Mutations in a minibinder against a DUF4325 domain-containing protein

The target is a DUF4325 domain-containing protein from Bacteroidota.

Target sequence: MEEFKITIAEDFSSTPGGRWKQLGPNSGEEFYETLLLTKYEDAVKAGEKLHIYLDGAKSYPSSFLDQSFGELGRAKGEKNVDAVICFHTTIFDWVIDYVKNQIWFKK

Starting binder sequence: SMRLRRLENRTAAKLIRRVRRRHETGLTDEEVRSLVQKLIYKLTADPQGGLDEAGHARIAQRVREAIAELRAA

Predicted complex (target, then binder):
């Protein structure tokens, strides 16, 4: 039942890094390729939401977000991704706003 | 650069003023870092604002010092 979720701090890293794998560890590229894309596709195939928990990480660099959630939006369509992904946080509400309003639906 | 130094100082000053005004002595290190990025995002439309990790850490540390001062009072 809960297989359609990602707790980034536990399932990937508590220290999200930059944009590209070649620049350092825990990159947005790595997160997209190794976890986010597959989990998204599995949730869509099942007709379920994908639940993303943001708390527990130390911070979220903008380049990490651009190359993970941004790449997903570009690959799958921003409206489609927005309809499937549910974000959960107590301290990272700005991440949700940044992803939705500056990456997916910038204007 | 002068622009980045001004952004760093402005961000720290605004957050310290908020923390003091609201007596926010219970903020965790993660909450402080998130508030730093949130304010930079509001000021620049970019949560990095052109500052590197060291710049973000310096702002966060100044805020944590203000919190510690309030806890000691």

Every structure and every effect on binding described here is predicted by computation, not measured.

1. Q: The starting binder is the first reference, the best design so far on which each mutation is made and judged. Its E31, in helix 2, only grazes target I91. What does E31→V do? A: Predicted affinity is much lower, and the variant has no dependable bound pose. So light a contact does not explain the drop, though valine, which branches close to the backbone, may make the helix less stable. E31 stays.

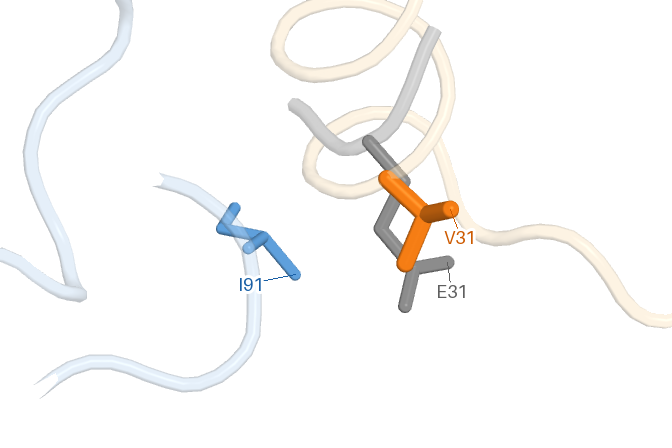
E31→V laid onto the reference pose near target I91, with the old side chain in gray, the new one in orange and the target in blue. Throughout, dashed lines are the polar contacts of just the one model drawn; some don't hold up in repeat predictions, and the text doesn't count them.

2. Q: Q48, in the binder loop after helix 2, rests against target P61 and S62. How does Q48→N fare? A: It ranks higher and becomes the reference. N48 keeps that packing and adds hydrogen bonds to the backbone and side chain of target S62. Asparagine is one carbon shorter than glutamine, which probably puts its amide at a better distance from the serine.

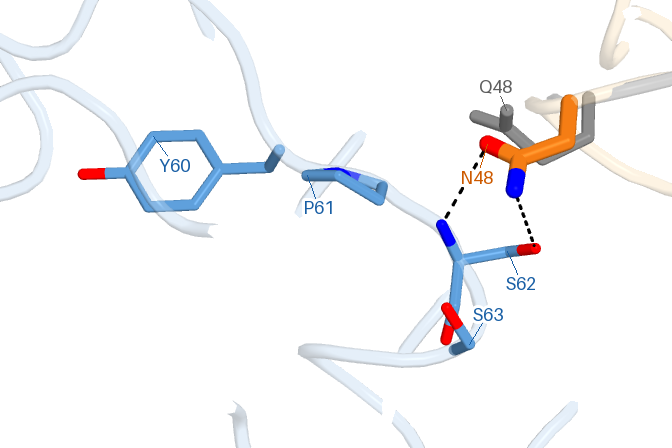
Q48→N beside target Y60, P61, S62 and S63.

3. Q: Binder Q37, in helix 2, hydrogen-bonds to the backbone of target Y60 and lies against target W94. What follows from Q37→I? A: The mutation is predicted to diminish binding greatly, so Q37 is retained. The variant cannot be placed on the target with confidence. Isoleucine has no polar group in its side chain and would likely leave the target backbone without its partner.

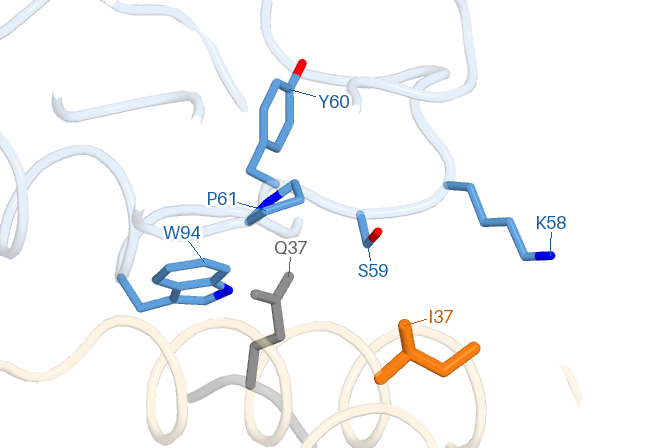
Q37→I laid onto the reference pose, with target K58, S59, Y60, P61 and W94.

4. Q: What if the same glutamine, bonded to the target's Y60 backbone and touching its W94, undergoes Q37→H? A: This variant ranks far below the reference and is dropped. Its position on the target is uncertain. Histidine can form hydrogen bonds, but its rigid ring probably cannot reproduce the reach and angle of the glutamine amide.

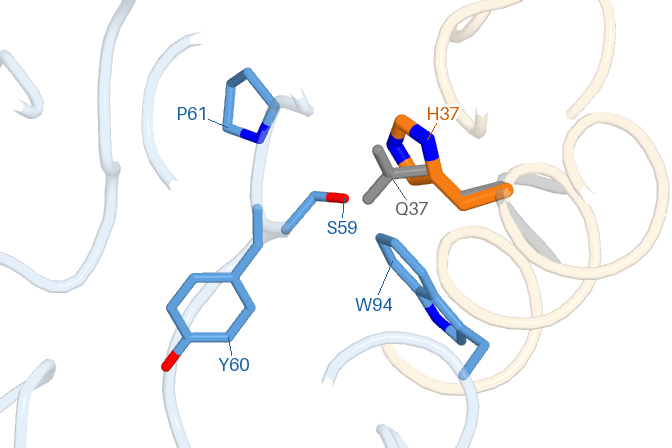
Q37→H among target S59, Y60, P61 and W94.

5. Q: P47 in the binder loop nestles against target S62, W94 and Y98. What is the effect of P47→I? A: Predicted affinity is far lower, and the proline stays. No reliable complex emerges. Proline both restricts the backbone and offers a compact ring to aromatic neighbours, so isoleucine, although also hydrophobic, may loosen the loop and fit this patch poorly.

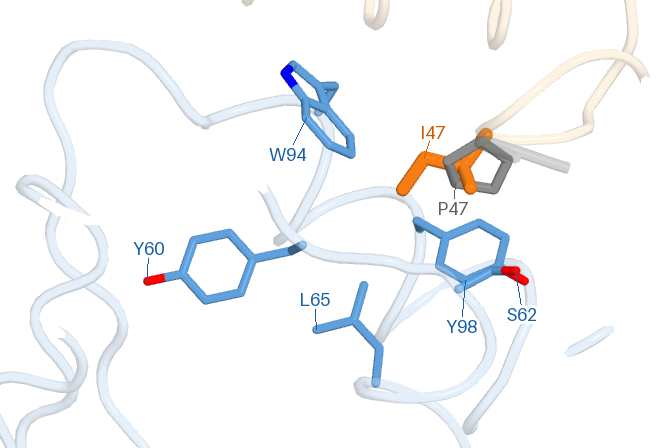
P47→I with target Y60, S62, L65, W94 and Y98.

6. Q: In the reference, K38 of binder helix 2 leans on target W94. How does K38→Y compare? A: It ranks much lower, leaving the reference unchanged. With no trustworthy pose the cause is open, but a large phenol ring may be too bulky for the space beside the tryptophan where the flexible lysine lies.

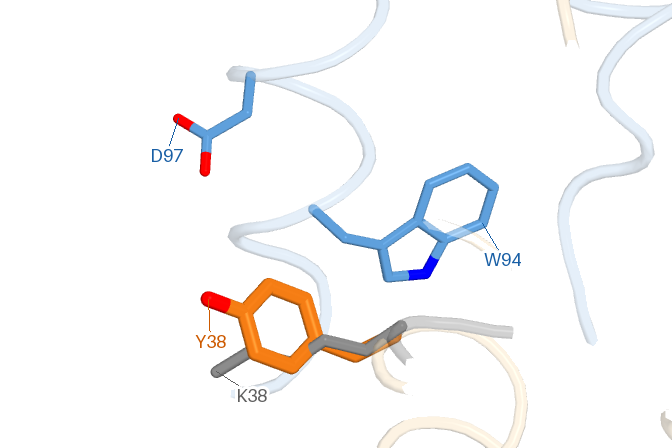
K38→Y near target W94 and D97.

7. Q: R33 in binder helix 2 sits close to target K58, another positively charged residue. What comes of R33→N? A: The mutation is predicted to boost binding, and it joins N48 in the new reference. N33 hydrogen-bonds to the backbone of target K58. The gain plausibly reflects both relief of charge repulsion and the new bond, whose shares this trial cannot separate.

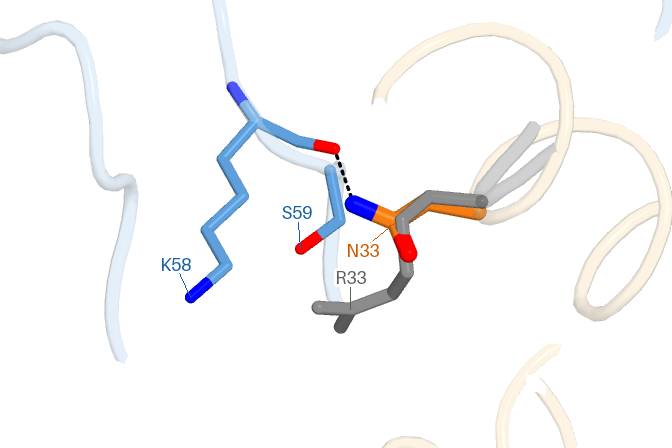
R33→N next to target K58 and S59.

8. Q: Y41, in binder helix 2, lies across target W94, D97, Y98 and Q102 and hydrogen-bonds to that aspartate. Where does Y41→I rank? A: Far lower than the reference, which keeps its tyrosine. The prediction settles on no convincing arrangement. Isoleucine is shorter and lacks a hydroxyl, so it can presumably neither span this face of the target helix nor bond to the aspartate.

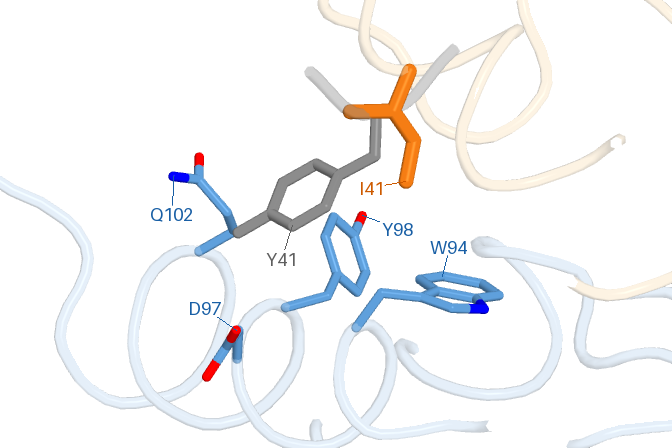
Y41→I facing target W94, D97, Y98 and Q102.

9. Q: Binder loop residue N48 contacts target P61 and S62, with hydrogen bonds to the serine's backbone and side chain. What does N48→H bring? A: Much lower predicted affinity, so N48 remains. H48 still touches and bonds to target S62 but loses target P61. Elsewhere, hydrogen bonds disappear between binder D46 and target S62, and between the binder's S34 backbone and target W94. The larger ring may keep its own bonds at the cost of shifting the rest of the interface.

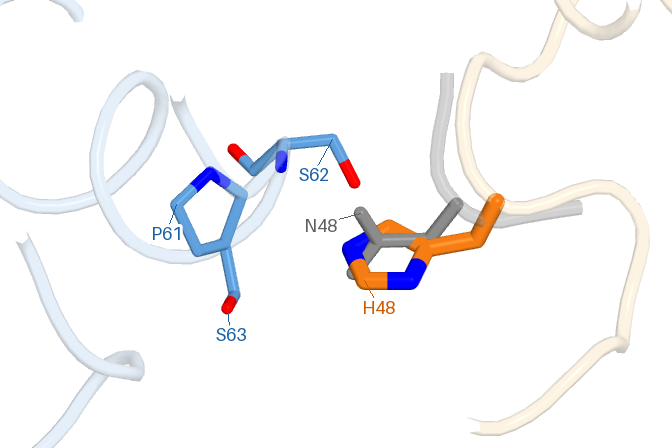
N48→H alongside target P61, S62 and S63.

10. Q: Binder K38 lies against target W94 from helix 2. What happens with K38→H? A: Predicted affinity is about the same, and the reference keeps K38. H38 rests on the tryptophan as the lysine does. Together with the tyrosine result, this suggests that fit matters more here than a full positive charge, with room for a small ring but not a larger one.

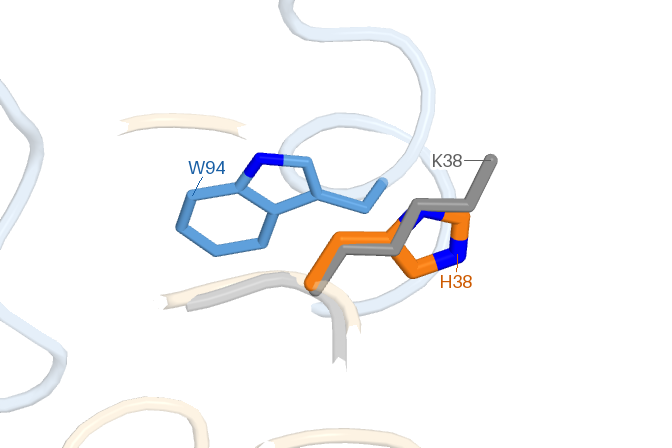
K38→H beside target W94.

11. Q: S34 in binder helix 2 hydrogen-bonds to the backbone of target I91, touches target F92, and bonds to target W94 through both its side chain and its backbone. How does S34→K fare? A: It is predicted to diminish binding sharply and is not carried forward. The bound arrangement is unreliable. Serine appears to occupy a close-fitting polar spot that would struggle to hold a long, charged lysine.

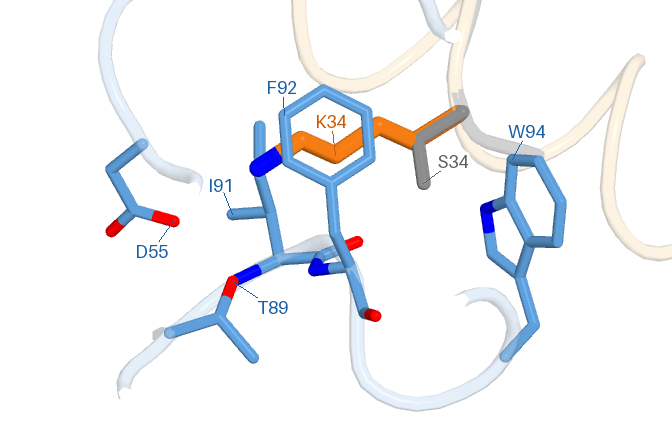
S34→K laid onto the reference pose, with target D55, T89, I91, F92 and W94.

12. Q: S34→E puts a negative charge where the binder's serine meets target I91, F92 and W94. What is the result? A: The variant ranks far lower, and S34 stays. No well-defined pose is found. Since both charges do badly, the likelier problem is the added length or the missing hydroxyl, rather than the sign of the charge.

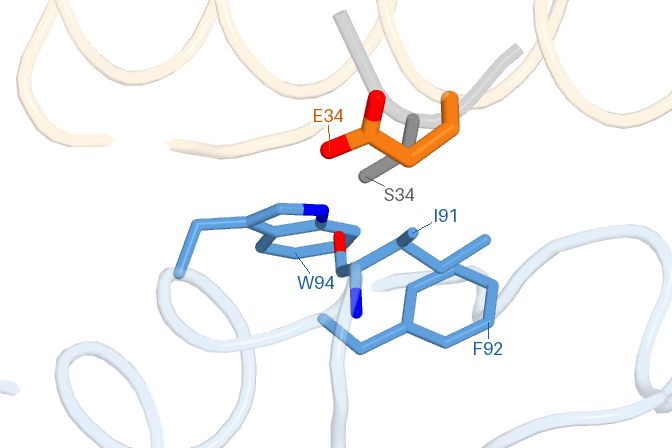
S34→E among target I91, F92 and W94.

13. Q: Binder Y41 covers target W94, D97, Y98 and Q102 and bonds to the aspartate. What does Y41→H, an exchange of aromatic rings, do? A: Predicted affinity is much lower, so the reference is unchanged. The variant's placement is doubtful. Histidine is probably too short to cover the same surface and reach target D97. As with isoleucine, it seems that having only some of tyrosine's properties is not enough.

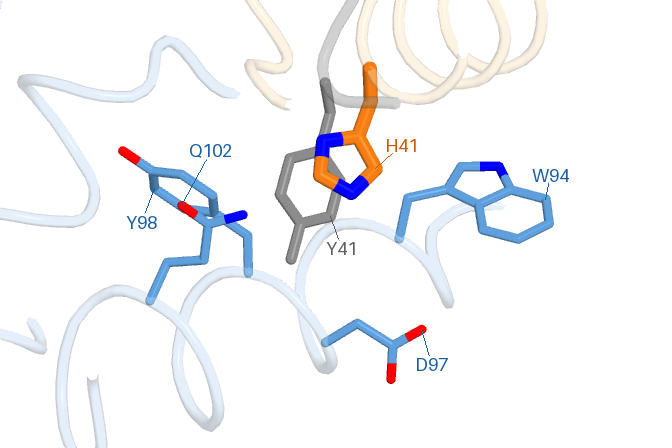
Y41→H opposite target W94, D97, Y98 and Q102.

14. Q: The target residues around binder S34, namely I91, F92 and W94, all have hydrophobic side chains. Where does S34→F rank? A: Far below the reference, and it is set aside. The prediction offers no secure pose. Despite those hydrophobic neighbours, the serine interacts largely through hydrogen bonds, which a phenyl ring cannot replace, and the ring's bulk would likely push the helix away.

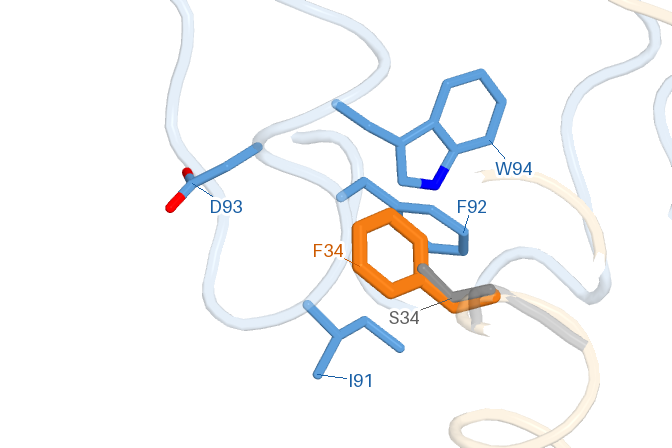
S34→F laid onto the reference pose, with target I91, F92, D93 and W94.

15. Q: N48 in the binder loop sits against target P61 and hydrogen-bonds to target S62. What follows from N48→V? A: The mutation is predicted to diminish binding greatly, and asparagine is kept. V48 only brushes target S62. Binder D46 loses its hydrogen bond to that serine, binder P47 loses its packing against it, and the binder's S34 backbone no longer bonds to target W94. As the histidine variant also suggests, asparagine seems to seat the loop so that other residues can make their contacts.

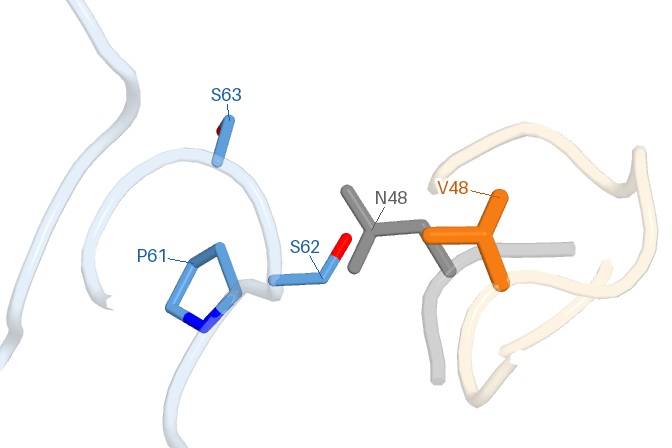
N48→V near target P61, S62 and S63.

16. Q: E30, in binder helix 2, makes only glancing contact with target A57, K58 and I91. How does E30→F compare? A: It ranks much lower, so E30 remains. F30 settles against target G56, and binder S34 gains contact with target I91. However, binder N33 loses its bond to the target's K58 backbone, and binder N48 loses its packing with target S62. Making room for the ring may tilt the binder, trading useful contacts for less useful ones.

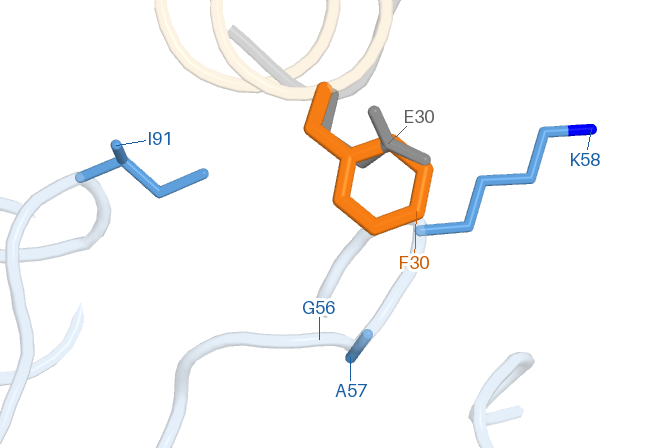
E30→F with target G56, A57, K58 and I91.

17. Q: Binder S34 bonds to target I91 and W94 and touches target F92. What is the effect of S34→I? A: Predicted affinity is far lower, and the serine is retained. The complex cannot be modelled with confidence. Like lysine, glutamate and phenylalanine, isoleucine is larger than serine and has no hydroxyl, so crowding, lost hydrogen bonding or both could account for all these results.

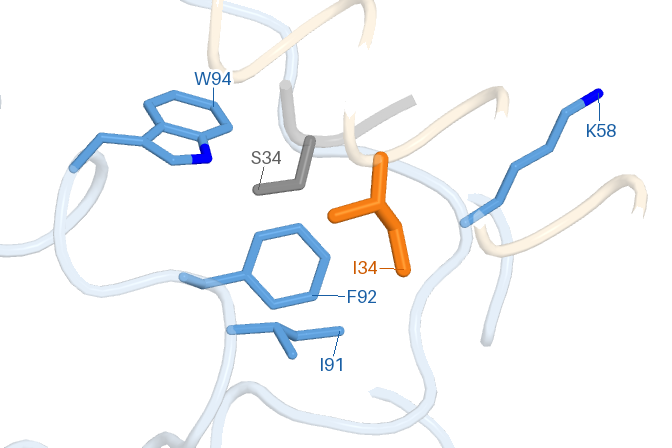
S34→I amid target K58, I91, F92 and W94.

18. Q: A45, in the binder loop, is just within reach of target Y98 and Q102. What does A45→G do? A: It ranks higher and becomes the reference. G45 skims the same residues just as lightly, so the contacts do not explain the gain. One possibility is that glycine's greater backbone freedom lets the loop turn with less strain.

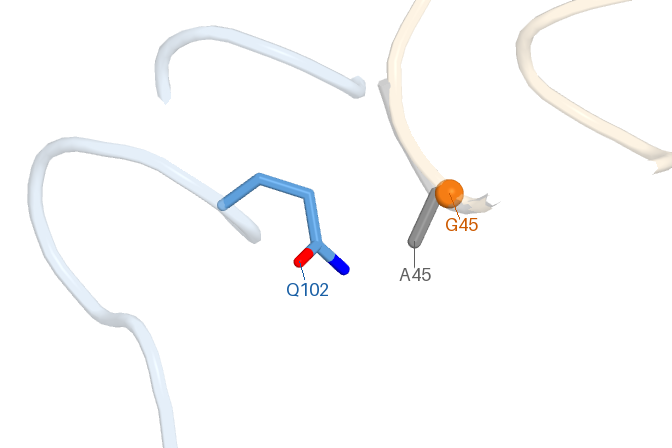
A45→G near target Q102.

The best design overall carries R33→N, A45→G and Q48→N. Its predicted affinity is far higher than that of the starting binder, and its interface is modelled with confidence.

Final binder sequence: SMRLRRLENRTAAKLIRRVRRRHETGLTDEEVNSLVQKLIYKLTGDPNGGLDEAGHARIAQRVREAIAELRAA

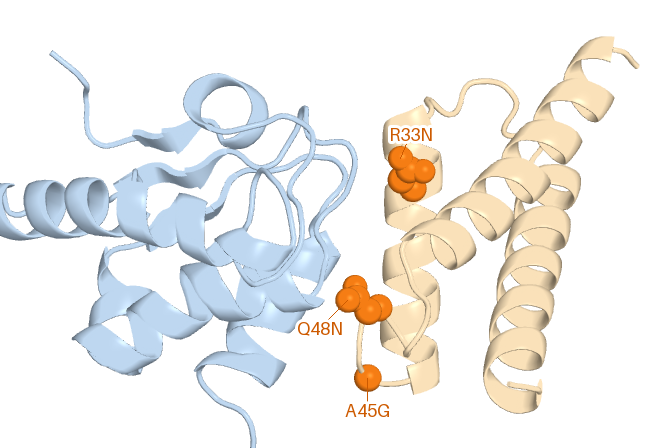
The whole final complex, with the target in pale blue, the binder in pale orange and the side chains that differ from the start as orange spheres.

The predictions favor a binder whose helix 2 and following loop gather around target W94 while hydrogen-bonding to the nearby target loops. On the binder helix, they favor a small serine at 34 for the target's I91 backbone and W94, a glutamine at 37 that reaches the target's Y60 backbone, and a tyrosine at 41 that covers the target helix and bonds to its D97. At binder position 33, a neutral asparagine suits target K58 better than a positive arginine does, and in the final model that lysine also forms a salt bridge with E53 of binder helix 3. Binder position 38 accepts lysine or histidine against target W94.

In the binder loop, the favored residues are glycine at 45, aspartate at 46 bonding to target S62, proline at 47 against target W94 and Y98, and asparagine at 48, whose short amide bonds to target S62 while staying in touch with target P61.

The predictions disfavor larger side chains at binder position 34, isoleucine or histidine at 37 and 41, tyrosine at 38, isoleucine at 47, and histidine or valine at 48. Even at the edge of the interface, binder E30 and E31 rank far above the hydrophobic replacements tried. Overall, modelled binding to this target benefits from polar groups of well-matched length and suffers from added hydrophobic bulk.